Biochemist: The target is a DUF2187 domain-containing protein from Vagococcus: MEADKIMIGETYRCTSPLLKGNFMAKVEKMYDLSALVEVDSFEVNDADKVEDLNGRLVVPFYCIDKI

The starting nanobody is: QVQLVESGGGVVQPGRSLRLSCAASGFTSDRYIDGWYRQAPGKQRELVAYINSRSGVTNYADSVKGRFTISRDNSKNTMYLQMNSLKPEDTAVYYCARFILHSDSRRYWGQGTQVTVSS

Predicted structure:
């Protein structure tokens, strides 16, 4: 997703190599090529990893999709 | 002092239902994920269902989809797990947990409630 179309406070479908499934996450902060996101929903088998990440992770913009 | 207290466990026959409750007190954050975990003897603790406090989004382990329903009553600060069509493989200690999403990202546990499904 292009950086100028991502809005802080909005929830998007995301992917990460750290998680097995797609997840929904709210954008909290923008960096140059990535965003800090807070998880909203995730696959149950990713729960331990989401907790290891403290419910937040950095996701590159190309891993963020329009809903 | 933060506290999670489970109730509603018991011994039931296969095919019956139970409703578990988890009463929360002393928490100050409104950004958390509440979940039910279970641990059978000799097995690892597994997440069964969760609910996000802000969005209300829920999710379930495949083994319980269509049979279990997680919900919250915010006026009572209480989470529920409605367990229908219980099977012997659902026998476990069930724990509620609250994972705080904000600054320190802590997870808190209740003491557990036993659910036994047997003839």
């Amino acid at each position: 997703m292009e950086a100028d179309k991502i809005m802080i406070g909005e929830t998007y479908r995301c992917t990460s190599p750290l998680l097995k499934g797609n997840f929904m996450a709210k954008v909290e902060k923008m960096y140059d090529l990535s965003a800090l996101v807070e998880v909203d929903s995730f696959e149950v088998n990713d729960a331990d990893k989401v907790e290891d990440l403290n419910g937040r992770l950095v996701v590159p913009f190309y891993c963020i999709d329009k809903i | 002092q933060v506290q999670l207290v489970e109730s509603g466990g018991g011994v039931v026959q296969p095919g019956r239902s139970l409703r578990l409750s988890c009463a929360a007190s002393g928490f100050t954050s409104d950004r958390y994920i509440d979940g039910w975990y279970r641990q059978a003897p000799g097995k690892q603790r597994e997440l069964v269902a969760y609910i996000n406090s802000r969005s209300g989004v829920t999710n379930y382990a495949d083994s319980v989809k269509g049979r279990f329903t997680i919900s919250r009553d915010n006026s009572k600060n209480t989470m529920y797990l409605q367990m229908n069509s219980l099977k012997p493989e659902d026998t476990a200690v069930y724990y509620c947990a609250r994972f705080i999403l904000h600054s320190d990202s802590r997870r808190y546990w209740g003491q557990g409630t036993q659910v036994t499904v047997s003839s």

All structures and binding outcomes here are computed, not measured.

For the first step, how does p.Val57Thr affect complex formation?

Structural biologist: It is predicted to make little difference, so the start remains the running best. In the binder's CDR2, Val57 rests against target Ser41. The similarly shaped threonine keeps that contact and adds a hydrogen bond to target Asp40, with no evident benefit.

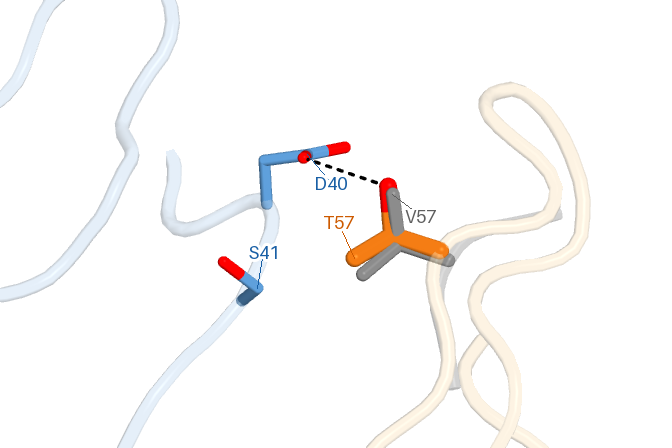
Substitution p.Val57Thr, with the old side chain gray, the new one orange, and target Asp40 and Ser41 blue. Here and below, any dashes link polar atoms that lie close in one sampled model; the description keeps to bonds found in a majority of the models.

Biochemist: Would p.Tyr50Thr compromise the binder's hold?

Structural biologist: Yes, the predicted hold is far weaker. Tyr50 in CDR2 lies against target Phe42 and Val44 and hydrogen-bonds to the Phe42 backbone. Threonine is probably too short to do either job, and the binder can no longer be placed reliably.

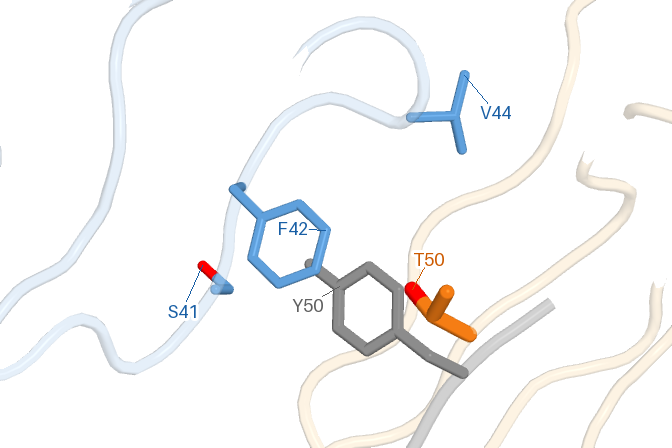
Substitution p.Tyr50Thr with target Ser41, Phe42 and Val44.

Biochemist: Tell me what p.Ser105Ile does to affinity.

Structural biologist: Predicted affinity stays about the same, and serine is kept. Ser105 in CDR3 only grazes target Asn54, and isoleucine finds no lasting partner, so its hydrophobic bulk seems to go unused.

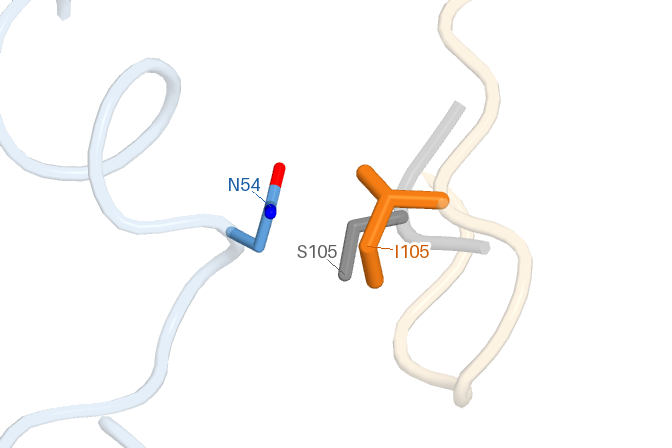
Substitution p.Ser105Ile with target Asn54.

Biochemist: What does p.Ile33Trp/p.Tyr50Ile mean for complex formation?

Structural biologist: It is predicted to be disfavoured. Ile33 in CDR1 and Tyr50 in CDR2 both meet target Phe42, and replacing them leaves the binding mode uncertain. Losing the tyrosine is a plausible cause, though the bulky tryptophan's effect cannot be separated out.

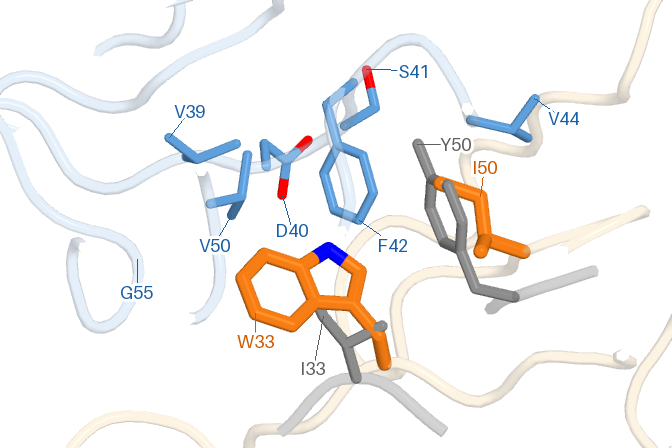
Substitutions p.Ile33Trp/p.Tyr50Ile with target residues including Asp40, Phe42 and Val44.

Biochemist: Is p.Arg107Lys likely to loosen the hold?

Structural biologist: No, the hold is expected to tighten, and this becomes the running best. At this CDR3 position, both side chains lie against target Glu51 and form a salt bridge with it. Binder His102 also loses its hydrogen bond to target Arg56, so the contacts don't explain the gain.

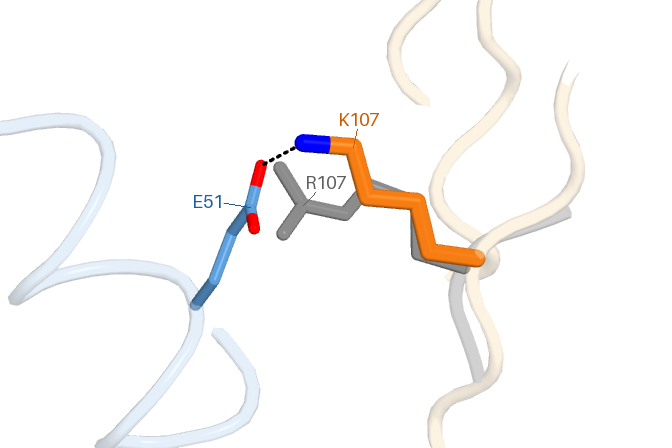
Substitution p.Arg107Lys with target Glu51.

Biochemist: With Lys107 carried forward, what does p.Val57Ser/p.Asn59His do to affinity?

Structural biologist: It lowers predicted affinity sharply. In CDR2, Ser57 trades packing against target Ser41 for a hydrogen bond to Asp40. Binder Asn59 bonds to the backbone of target Phe42 and touches Val44, whereas histidine engages Glu43 instead. Binder Ser105 also loses a backbone bond to target Asn54. Losing the Asn59 anchor may matter, but neither substitution is isolated.

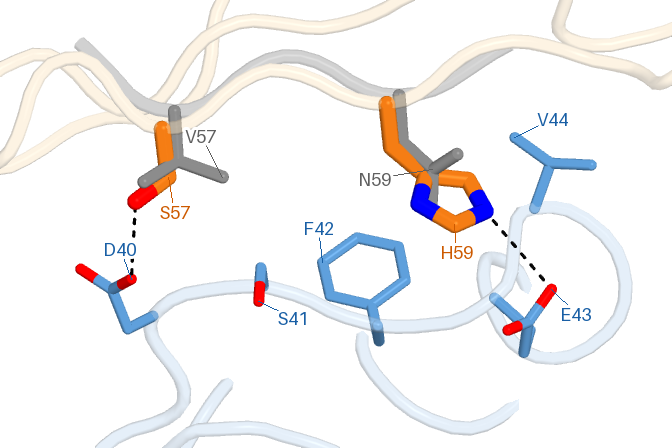
Substitutions p.Val57Ser/p.Asn59His with target Asp40 through Val44.

Biochemist: How does complex formation fare with p.Tyr50Lys?

Structural biologist: It is predicted to be strongly disfavoured, with no dependable docking arrangement. A flexible, charged lysine is presumably a poor replacement for an aromatic ring against the target's hydrophobic Phe42 and Val44.

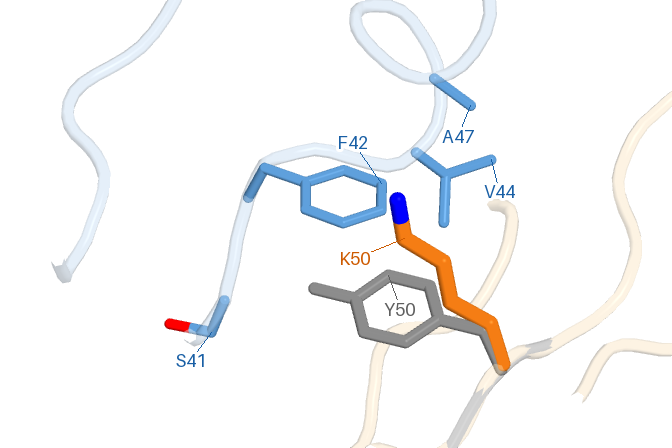
Substitution p.Tyr50Lys, laid onto the earlier design's pose, with target Ser41, Phe42, Val44 and Ala47.

Biochemist: Would p.Val57Glu weaken the hold?

Structural biologist: Yes, the modelled hold weakens. Glutamate still touches target Ser41, but binder Ser55 loses its hydrogen bond to target Asp40, and binder Ser105 loses contact with target Asn54. A negative charge near Asp40 may unsettle CDR2 in a way the neutral threonine does not.

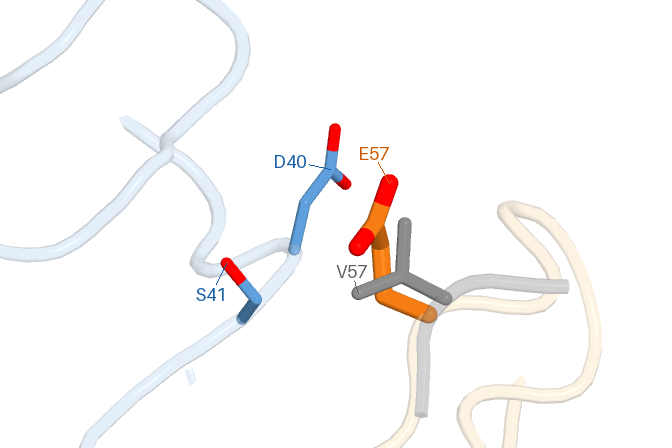
Substitution p.Val57Glu with target Asp40 and Ser41.

Biochemist: What happens to affinity with p.Arg31Leu?

Structural biologist: Computed affinity is essentially unchanged, so the running best stands. Arg31 in CDR1 forms salt bridges with target Glu28 and Glu38, while leucine merely brushes Glu38. Binder His102 gains hydrogen bonds to target Glu38 and Arg56, which may compensate, or the bridges may simply contribute little.

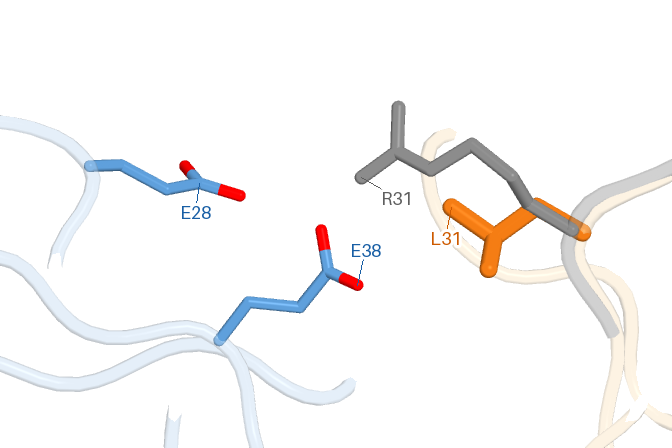
Substitution p.Arg31Leu with target Glu28 and Glu38.

Biochemist: Predict the effect of p.Phe99Ile on complex formation.

Structural biologist: Formation is predicted to be disfavoured. Phe99 in CDR3 spans target Glu51 and Asn54, whereas isoleucine reaches only Glu51. New contacts elsewhere in the loop apparently cannot make up for the broad ring.

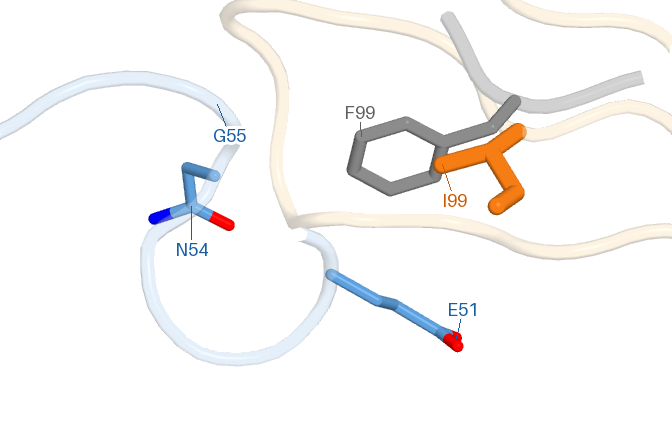
Substitution p.Phe99Ile with target Glu51, Asn54 and Gly55.

Biochemist: Would p.Phe99Arg compromise the hold?

Structural biologist: Yes, a weaker hold is predicted. Arginine gives up the packing against target Glu51 and only skims Asn54 and Gly55. The binder shifts, its Ile33 leaving target Phe42 and its Arg31 approaching the like-charged target Lys26. Length alone seems no substitute for phenylalanine's flat, nonpolar face.

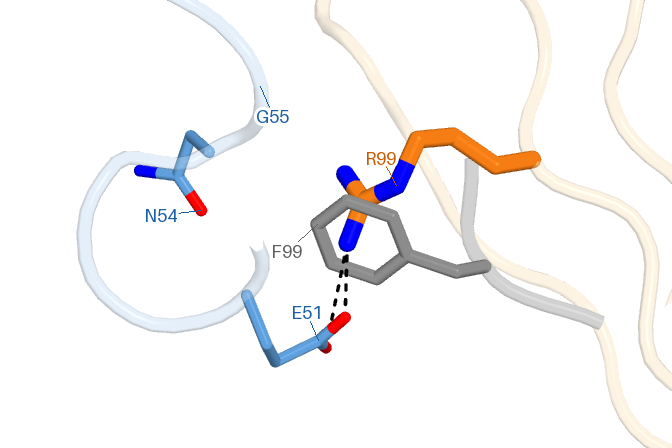
Substitution p.Phe99Arg with target Glu51, Asn54 and Gly55.

Biochemist: Tell me how p.Tyr50Ser/p.Ser105Thr affects affinity.

Structural biologist: Predicted affinity falls steeply. In the running best, Tyr50 covers target Phe42 and Val44, while binder Ser105 touches target Asn54 and bonds to its backbone. The variant has no trustworthy placement. That resembles the other Tyr50 replacements, so this step says little about Thr105.

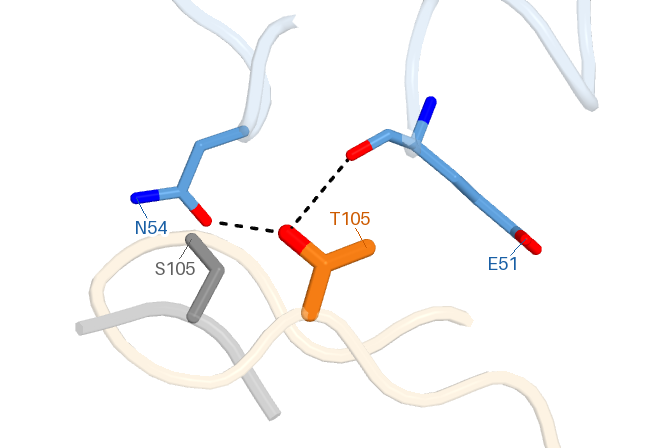
Substitution p.Ser105Thr with target Glu51 and Asn54.

Biochemist: What is the outlook for complex formation with p.His102Gly?

Structural biologist: It is predicted to be favoured, and Gly102 joins Lys107 in the running best. His102 in CDR3 has no stable target partner, while glycine lightly touches target Glu38 and Asn54. Binder Tyr50 gains contact with target Ser41, although binder Ser105 loses its bond to the Asn54 backbone. Removing an idle side chain may let the loop settle more comfortably.

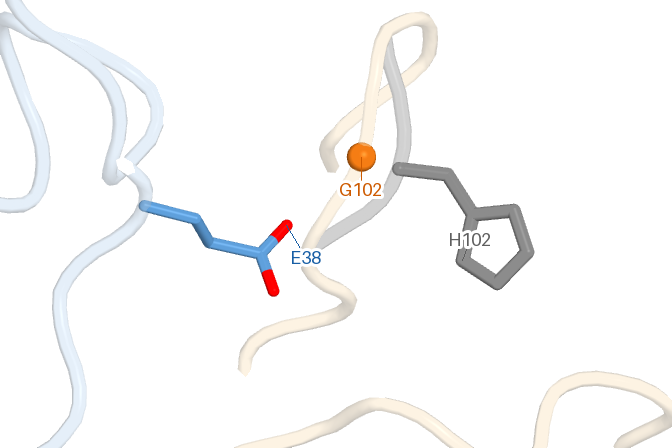
Substitution p.His102Gly with target Glu38.

Biochemist: Is p.Tyr50Phe/p.Lys107Ala likely to loosen the hold?

Structural biologist: Yes, it is expected to loosen greatly, and no convincing bound arrangement emerges. Phenylalanine keeps the ring but lacks the hydroxyl for bonding to the target's Phe42 backbone, and alanine cannot form a salt bridge with target Glu51. Either loss, or both, could be responsible.

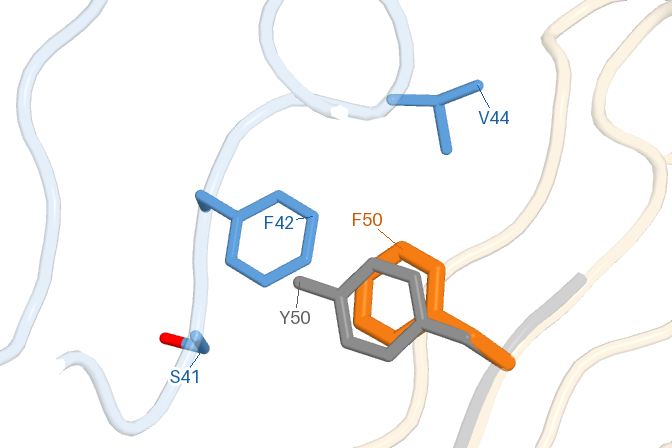
Substitution p.Tyr50Phe, laid onto the earlier design's pose, with target Ser41, Phe42 and Val44.

Biochemist: What does p.Tyr50His do to affinity?

Structural biologist: It greatly lowers predicted affinity and leaves the binder's position unresolved. Histidine is aromatic and can hydrogen-bond, but it is shorter and more polar than tyrosine. It probably cannot cover target Ser41, Phe42 and Val44 while reaching the backbone.

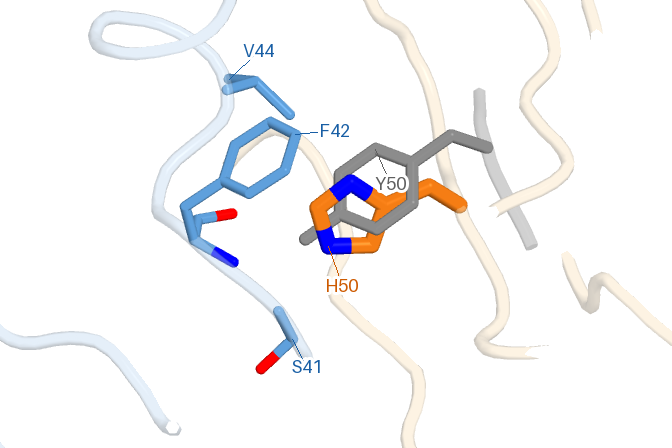
Substitution p.Tyr50His with target Ser41, Phe42 and Val44.

Biochemist: How does p.Arg31Glu/p.Asn52Ser affect complex formation?

Structural biologist: Formation is predicted to be disfavoured. Binder Glu31 loses the salt bridges to target Glu28 and Glu38 and just grazes Lys26. In CDR2, Ser52 bonds to target Asp40, but no longer through that residue's backbone. Binder Ile33 leaves target Phe42, and binder Phe99 leaves target Glu51. Charge repulsion and the lost backbone bond are both plausible causes.

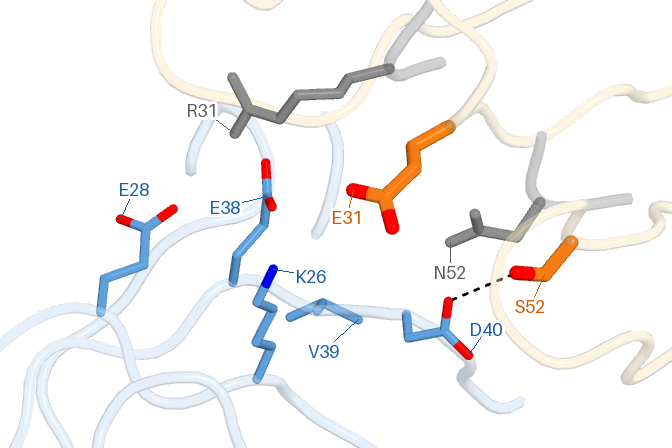
Substitutions p.Arg31Glu/p.Asn52Ser with target Lys26, Glu28, Glu38, Val39 and Asp40.

Biochemist: Would p.Arg31His/p.Ser103Asp compromise the hold?

Structural biologist: No, the predicted hold tightens, and both substitutions enter the running best. Binder His31 replaces the arginine's salt bridges with a hydrogen bond to target Glu38. In CDR3, Asp103 turns serine's faint contact with target Arg56 into a salt bridge. Binder Asn52 gains a further bond to target Asp40, while binder Leu101 leaves target Glu38. The new charge pair is an attractive explanation, but this step cannot divide the credit.

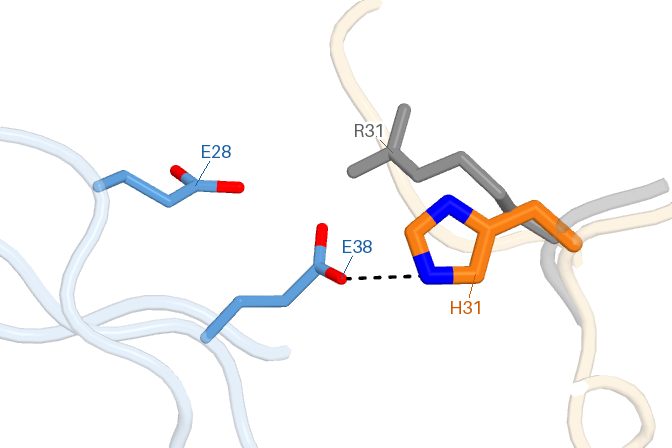
Substitution p.Arg31His with target Glu28 and Glu38.

Biochemist: Tell me what p.Asp103Pro does to affinity.

Structural biologist: It lowers predicted affinity, so aspartate stays. Proline scarcely reaches target Arg56, and a new hydrogen bond from binder Ser105 to target Asn54 does not compensate. This supports a role for the salt bridge, although proline may also constrain the loop.

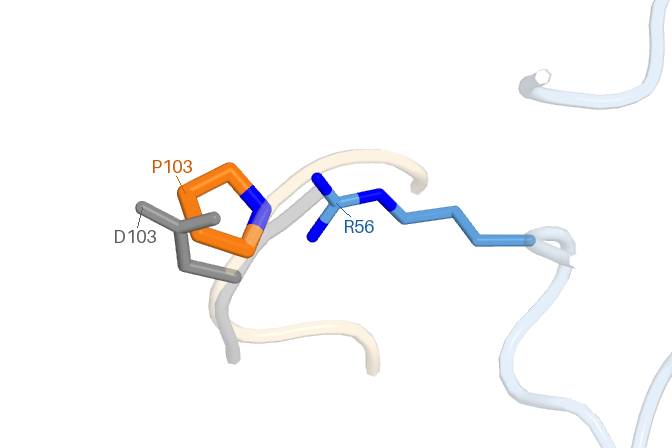
Substitution p.Asp103Pro with target Arg56.

Biochemist: Which design comes out best overall?

Structural biologist: The one carrying p.Arg31His/p.His102Gly/p.Ser103Asp/p.Arg107Lys. It is predicted to bind far better than the start, with a confidently modelled interface.

Its sequence is: QVQLVESGGGVVQPGRSLRLSCAASGFTSDHYIDGWYRQAPGKQRELVAYINSRSGVTNYADSVKGRFTISRDNSKNTMYLQMNSLKPEDTAVYYCARFILGDDSRKYWGQGTQVTVSS

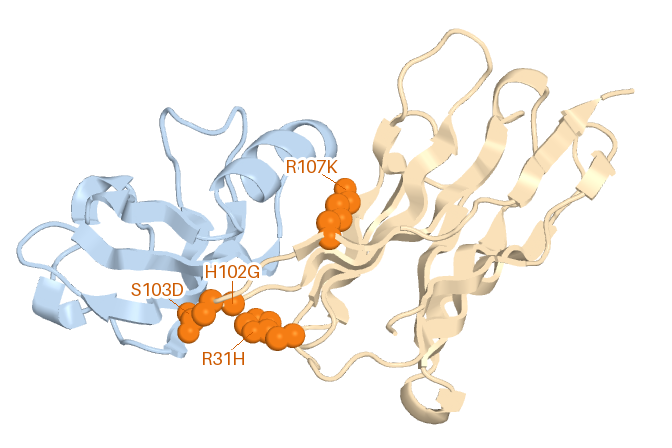
The final complex, with the target pale blue, the binder pale orange, and side chains that differ from the start as orange spheres.

Biochemist: So what does this target want from a binder?

Structural biologist: The predictions favour a combination of packing and backbone hydrogen bonds along target Asp40 to Val44. Binder Tyr50 supplies both, and every variant lacking it fares worse. Around it, binder Ile33 and framework Leu47 provide hydrophobic contact, while Asn52, Ser55 and Asn59 provide hydrogen bonds. Binder position 57 suits a small, branched, neutral residue, either valine or threonine.

In CDR3, they favour an aromatic Phe99 against target Glu51, Asn54 and Gly55, glycine at binder position 102, and complementary charges: binder Asp103 for target Arg56, and binder Lys107 for target Glu51. Binder position 31 is more permissive, with histidine in the best design and leucine about as good as arginine.

They argue against replacing the binder's Tyr50 or Phe99, or putting glutamate near target Asp40. Less certainly, since the evidence comes from paired substitutions, they also discourage a negative charge at binder position 31 and giving up the backbone bonds made by its Asn52 and Asn59.